Student: The surface this minibinder covers combines aromatic and aliphatic side chains on the target's strands with charged ones on its helices and loops. The target is an SMI1/KNR4 family protein from Cyanobacteriota.

Target sequence: MQVESSQLKAILESIERARSKIRWKPGKAAPHLAKRVRLGHLPEDATLEKYEETIAAVLNQPDAGLYLFVYGSSIYPTAIALVEGRIWLAMLGLDGVLETGFPPEDPESYLADDSFIYLGLLKDLEA

Starting binder: QKRRSEEGFKRMLERMKRRKTASREEALEILARVSNRSNEDEEESKRFISYAESRGNPNYTPDDD

This is the structural model for those sequences.
């Protein structure tokens, strides 16, 4: 597989942009945090900063898996990693803006869907 | 269950990487077409987020958006 195409570079740049600063679409951070608390993914007193630290932990793990999530005519780079004993994913736009991040209940079943295309480990892709 | 180990996560990824080559080729073709666009349609964004999160967590409710 040729992993140095200009398109693959754009995907990896989106990851790097998200690593430098977690960015949300306007008005979306608070509703996403509320969902994490309501669903028990984060504690009742979690801050946005704690949520963003969890997402950053996914993106900064060399052993994170990288997928492409295909939805409609769009592609969403999706990193997945073990963070504090729980498997979390981070789903980005190609511009590096965080679309969502959460721990799926059954990660293997979740990622088995045909919408997800596995690319490899971040460390291997960025080598 | 002790599913926290790096070994368990790595074995899950090894099982998952046996996806069809055609699916990877399809993703690369989509990438070639998507070039400079960003999705700014708010209704499509809401559908995308609702779809993605509801698949991940069966207790997700429709009023989470």

Tutor: The structures are modelled, so every effect on binding is a prediction, not a measurement. Substitutions are always in the binder, and each variant is compared with the baseline, the best design so far.

Student: Binder loop residue N59 grazes target L39. Does N59G help or hurt?

Tutor: Neither, in the prediction. Glycine's backbone hydrogen-bonds to target R38, and the asparagine side chain seems dispensable. A tie leaves the baseline unchanged.

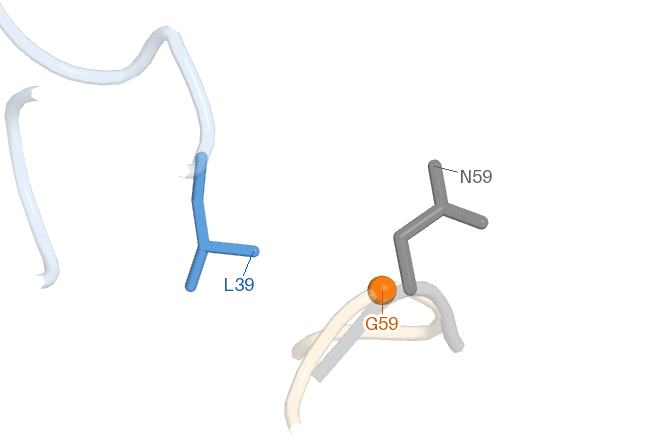
N59G near target L39, with the old side chain gray, the new residue orange and target residues blue. Here and below, any dashes link polar atoms that lie close in one sampled model; the text follows the consensus of the predictions, so the two can differ.

Student: Binder R24, in helix 2, rests against target M1. Does R24P enhance binding?

Tutor: No, predicted binding is essentially unaltered. Proline makes no lasting target contact, suggesting the arginine contributes little.

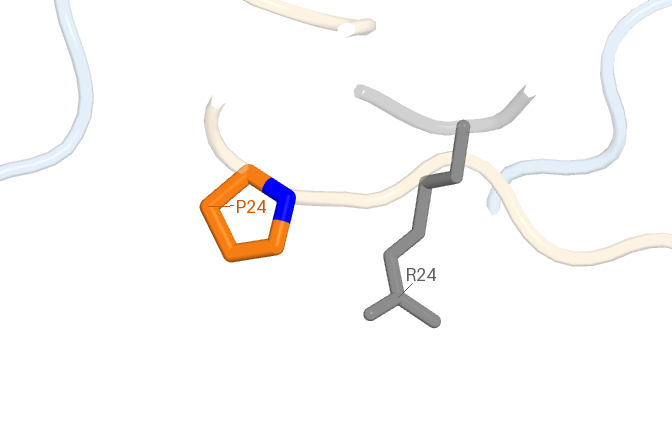
R24P, with the old binder laid onto the new pose and no target residue close enough to draw.

Student: Binder R55, in helix 3, lies against target Y110 and D113 and hydrogen-bonds to the former's backbone. Does R55P give the target a stronger partner?

Tutor: No, a weaker one is predicted, with no reliable pose. Proline cannot donate that hydrogen bond and probably disrupts the helix.

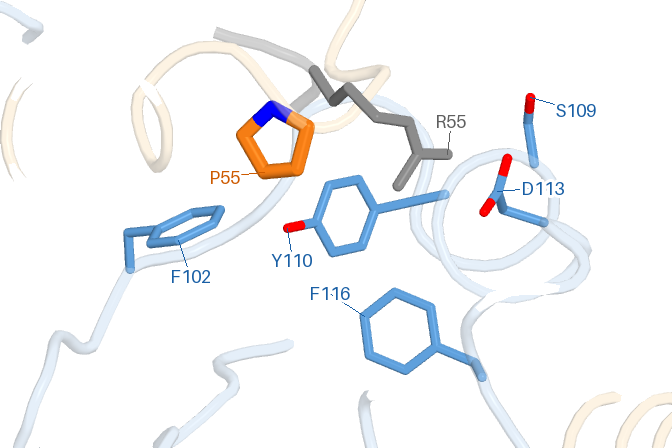
R55P laid onto the earlier pose, near target Y110 and D113.

Student: Binder R19, in helix 1, brushes target A112. Claim: R19P binds better than the baseline. Agree or disagree?

Tutor: Disagree; it is predicted to be about equal. Proline has no steady target contact, but there is apparently little to lose.

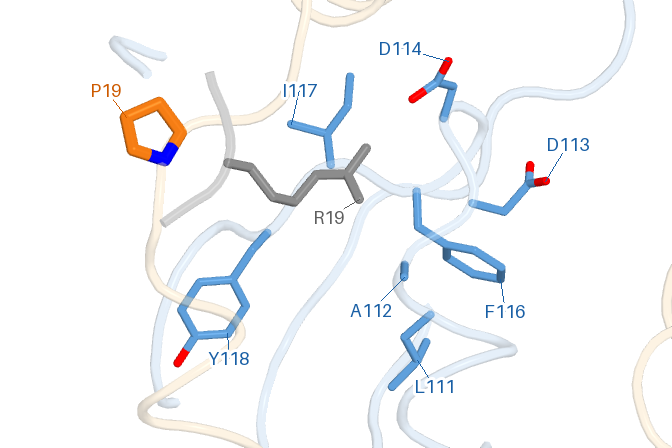
R19P near target L111, A112 and D113.

Student: Binder R4, in the opening loop, has no steady target contact. Does R4V help or hurt?

Tutor: It helps in the prediction and joins the baseline. Valine nestles against target L82 and I87, with a backbone hydrogen bond to target G85, while binder Q1 gains contacts nearby. A compact nonpolar side chain probably anchors the loop on this hydrophobic patch.

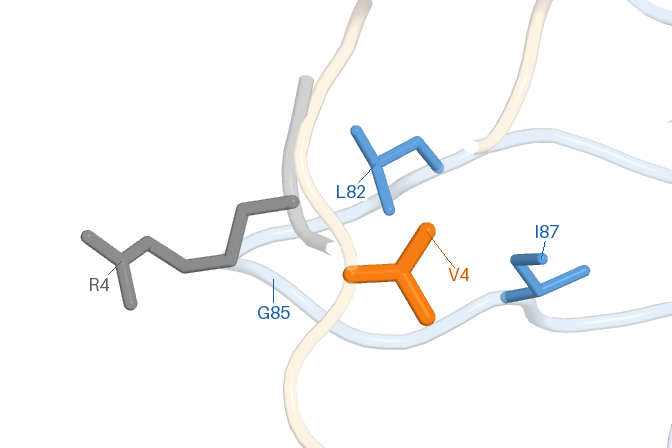
R4V with target L82, G85 and I87.

Student: Binder L31, in helix 2, touches target Q7, I11 and I75, and the binder's terminal D65 forms a salt bridge with target K35. Does L31A/D65E enhance binding?

Tutor: No, computed binding is about the same. Of those contacts, only target I75 remains. The others may be dispensable, or offset by new hydrogen bonds from binder K20.

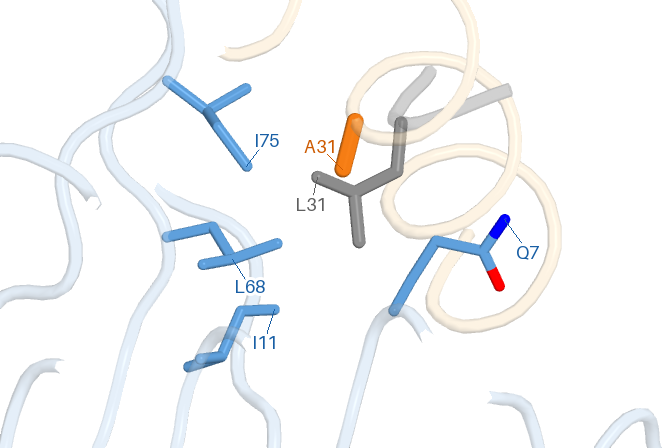
L31A with target Q7, I11, L68 and I75.

Student: In the binder's loops, E40 has no steady target contact and N59 skims target L39. Does E40I/N59F make a stronger partner?

Tutor: No, a far weaker one is predicted. With no trustworthy pose, contacts cannot explain why, and neither substitution can be singled out.

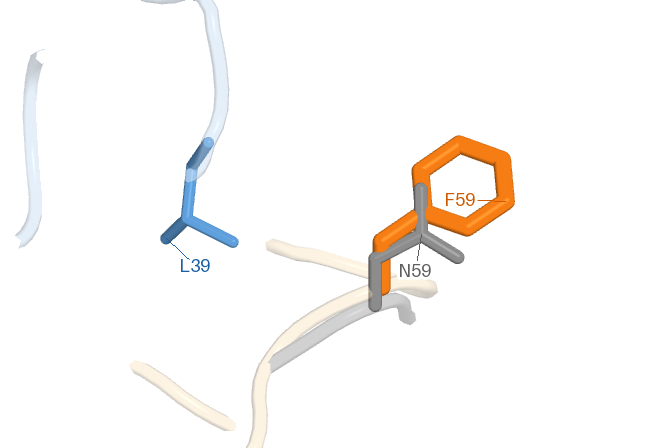
N59F near target L39.

Student: Binder F48, in helix 3, sits among target F69, Y71, Y76, M91 and E99. Claim: F48V binds better. Agree or disagree?

Tutor: Disagree; the prediction is about equal. Valine keeps only the two tyrosines, while binder S45 gains a hydrogen bond to target E99, which may compensate.

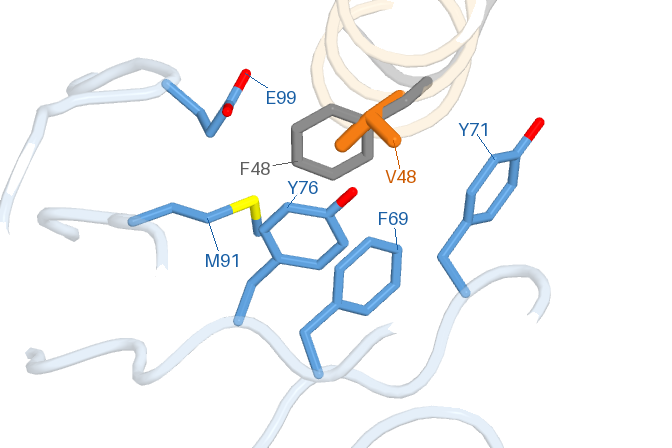
F48V with target F69, Y71, Y76, M91 and E99.

Student: Binder loop residue N39 just reaches target K25. Does N39I help or hurt?

Tutor: Neither, as modelled. Isoleucine meets target Y71 and Y76, and its backbone hydrogen-bonds to target K25. Extra contacts need not improve a design.

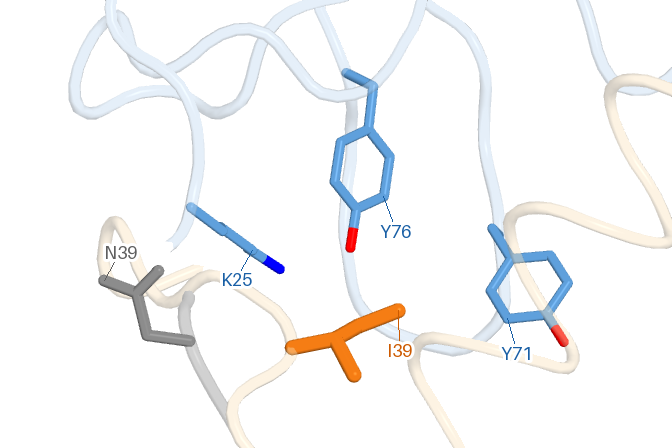
N39I with target K25, Y71 and Y76, the old binder laid onto the new pose.

Student: Binder K17, in helix 1, touches target Y118, and binder I49, in helix 3, fits against target H32, E99 and T100. Does K17V/I49N enhance binding?

Tutor: No, it reduces predicted binding. Valine retains the tyrosine contact, but asparagine only hydrogen-bonds to target H32. Lost isoleucine packing is a plausible cause, though the substitutions are not separated.

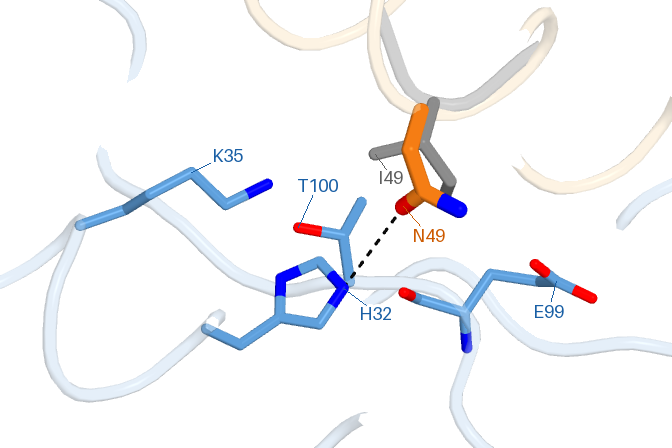
I49N with target H32, E99 and T100.

Student: Binder E6, in helix 1, touches target L82, and binder Y51, in helix 3, leans on target F69 and Y71. Does E6P/Y51K make a stronger partner?

Tutor: No, a weaker one is expected. Proline still touches the leucine, while lysine only grazes target Y71. Lost aromatic packing may be responsible, though proline could also disturb its helix.

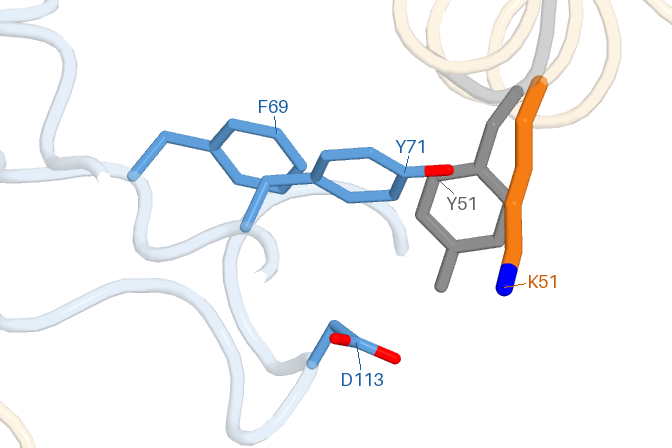
Y51K with target F69, Y71 and D113.

Student: In binder helix 3, the A52 backbone hydrogen-bonds to target Y110, and binder loop residue Y60 brushes target K35 and L39. Claim: A52Y/Y60V binds better. Agree or disagree?

Tutor: Disagree; it is predicted to bind far worse. The new tyrosine reaches target F69 and D113, and valine touches target K35, but the pose shifts and binder F48 loses target Y76, M91 and E99. The tyrosine may be too bulky, though its effect is not isolated.

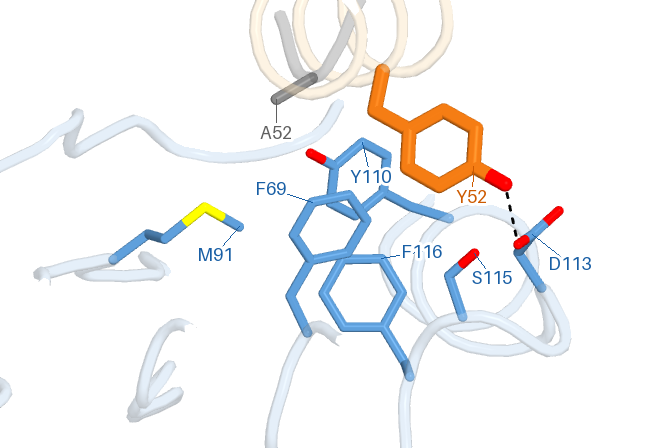
A52Y with target F69, M91, Y110 and D113.

Student: Binder M12, in helix 1, touches target I87, P107 and E108, while binder N39 skims target K25. Does M12F/N39S help or hurt?

Tutor: Neither, by prediction. Phenylalanine adds target I80 and L111, and serine grazes target S74. Binder F9 loses target I80, so packing may simply be redistributed.

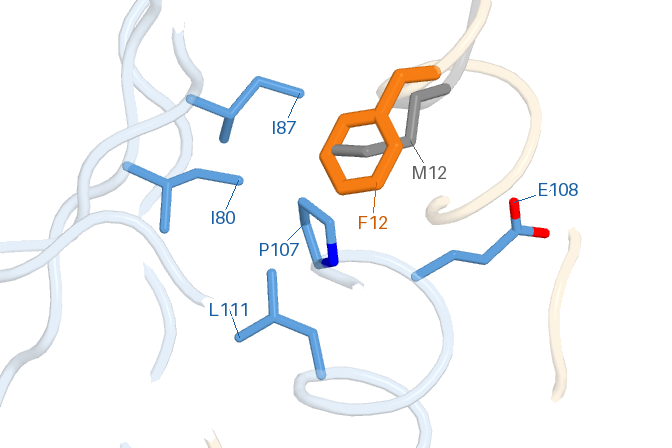
M12F with target I80, I87, P107, E108 and L111.

Student: Binder M16, in helix 1, lies on target E108, L111 and A112, and binder L28, in helix 2, brushes target Q7. Does M16L/L28R enhance binding?

Tutor: Yes, it enhances predicted binding, and both substitutions enter the baseline. Leucine keeps methionine's contacts, arginine grazes target Q2, and binder K20 gains hydrogen bonds to the backbone of target L111, A112 and D113. The less flexible leucine may steady helix 1, or arginine may suit an exposed position.

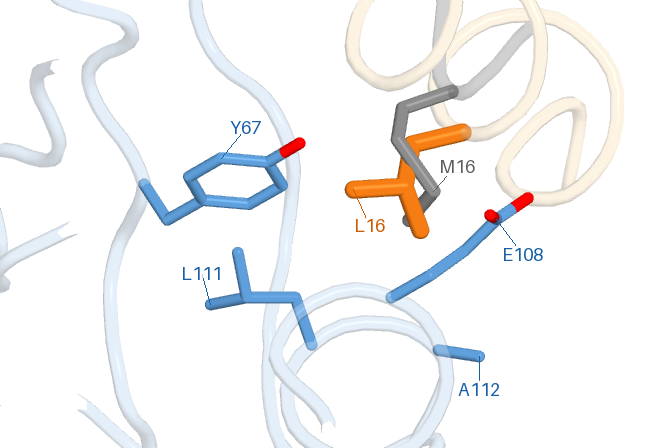
M16L with target E108, L111 and A112.

Student: In binder helix 3, S45 hydrogen-bonds to target K25, and R55 to the backbone of target Y110. Does S45E/R55Y make a stronger partner?

Tutor: No, a far weaker one is predicted. Glutamate forms a salt bridge with target K25 but sits near the likewise negative target E99. Tyrosine keeps arginine's packing without its hydrogen bond. Repulsion and the missing bond could both contribute.

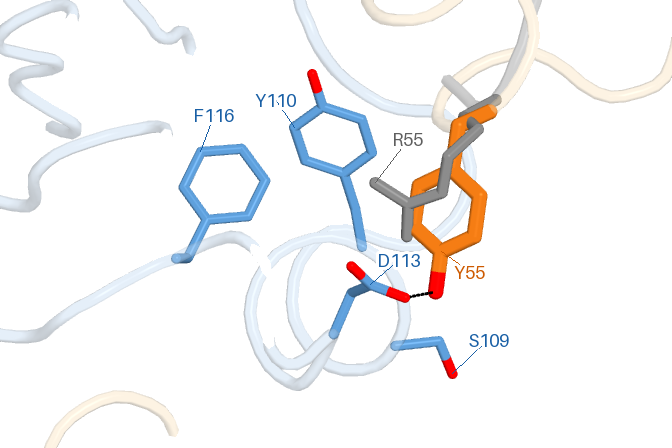
R55Y with target Y110 and D113.

Student: Binder K20, in helix 1, hydrogen-bonds to the backbone of target L111, A112, D113 and F116. Binder G56, ending helix 3, shares a backbone hydrogen bond with target E105. Claim: K20L/G56M binds better. Agree or disagree?

Tutor: Disagree; modelled binding is far worse. Leucine touches target Y67 and Y118 but cannot donate lysine's hydrogen bonds, a likely cost. Methionine keeps the backbone bond and adds target L39 and F102, yet replacing a helix-ending glycine may introduce strain.

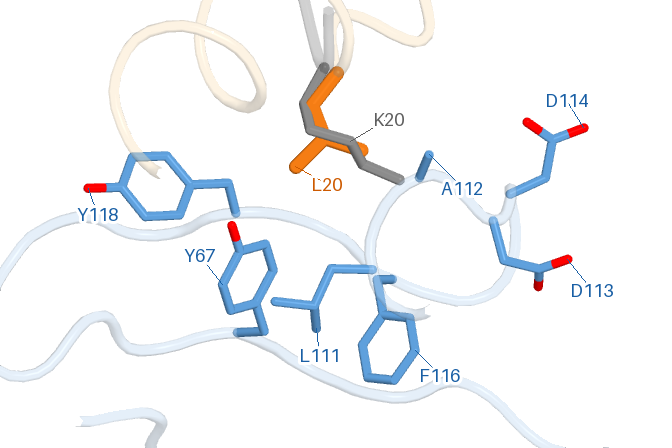
K20L with target Y67, L111, A112, D113, F116 and Y118.

Student: Binder I49 still fits against target H32, E99 and T100. Does I49Y help or hurt?

Tutor: It hurts greatly in the prediction. Tyrosine touches target H32 and hydrogen-bonds to target E99, while binder N36 loses target Q7 and binder S38 loses target D95. As with asparagine, a hydrogen bond seems a poor replacement for isoleucine's nonpolar fit.

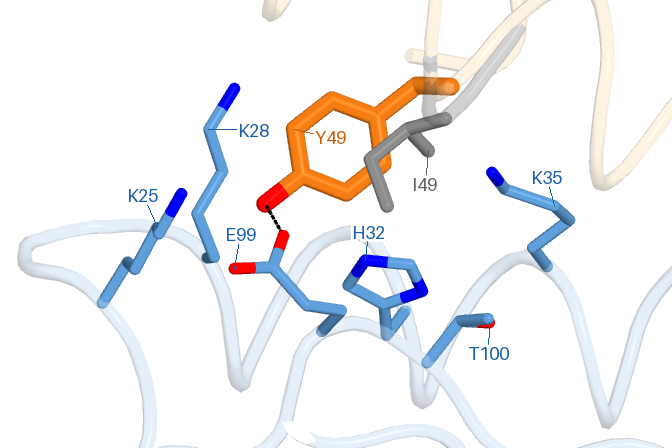
I49Y with target H32, E99 and T100.

Student: Binder loop residue S38 touches target D95, and binder F48 still contacts target F69, Y71, Y76, M91 and E99. Does S38A/F48V enhance binding?

Tutor: Yes, predicted binding improves, and both are carried forward. Alanine adds target L94, while valine again keeps just the tyrosines. Since F48V alone is neutral on an earlier baseline, alanine's nonpolar contact may supply the gain, though the pair could act together.

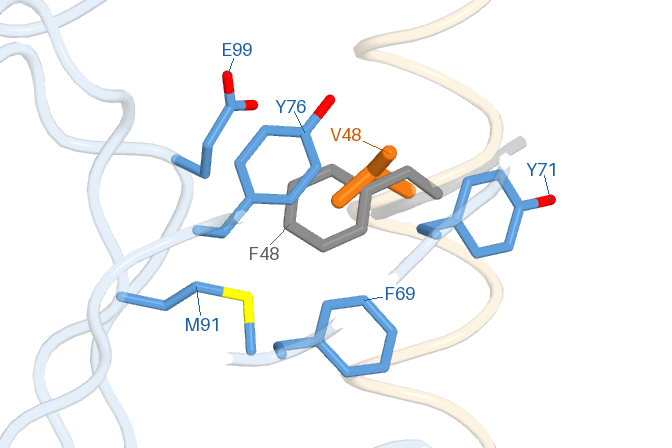
F48V with target F69, Y71, Y76, M91 and E99.

Student: Binder A52 now touches target M91, alongside its backbone bond to target Y110. Does A52Q make a stronger partner?

Tutor: No, a weaker one is predicted. Glutamine meets target F69 and adds a hydrogen bond to target Y110, but loses target M91, and binder helix 2 loses contact with target Q2. As with tyrosine, the site seems to prefer something small.

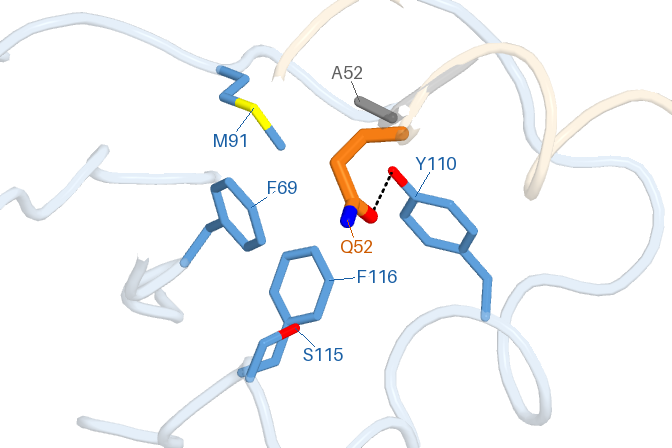
A52Q with target F69, M91 and Y110.

Student: Which design is best overall?

Tutor: R4V/M16L/L28R/S38A/F48V, which is predicted to bind far better than the start, with a confidently modelled interface.

Its sequence: QKRVSEEGFKRMLERLKRRKTASREEAREILARVSNRANEDEEESKRVISYAESRGNPNYTPDDD

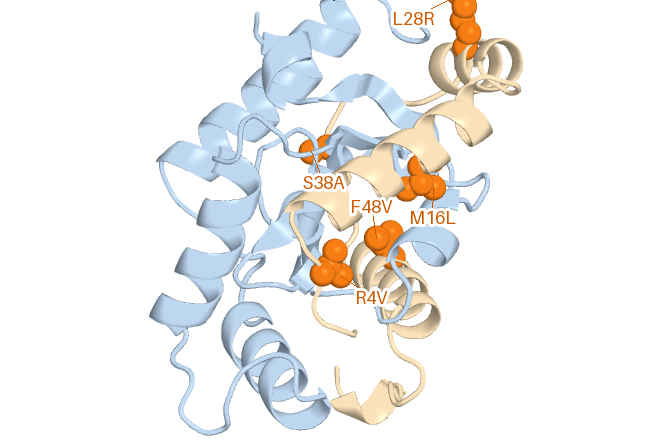
The final complex, with the target pale blue, the binder pale orange and side chains that differ from the start as orange spheres.

Student: What does this target want from a binder?

Tutor: The predictions favor a compact hydrophobic residue at binder position 4, against target L82 and I87. Binder F9, M12 and L16 continue that nonpolar face, and binder K20 appears valuable for donating hydrogen bonds to the target's backbone.

Along binder helix 3, they favor isoleucine at 49, a small residue at 52 and arginine at 55, probably with an aromatic at 51 and glycine at 56, though those two rest on paired substitutions. Binder E53 supplies salt bridges to target K35 and R36, but no variant tests it. Valine suffices at binder position 48 and does well alongside alanine at 38.

The predictions argue against enlarging binder A52, trading binder I49's packing for a hydrogen bond, putting proline at binder position 55 and, more tentatively, placing negative charge beside target E99.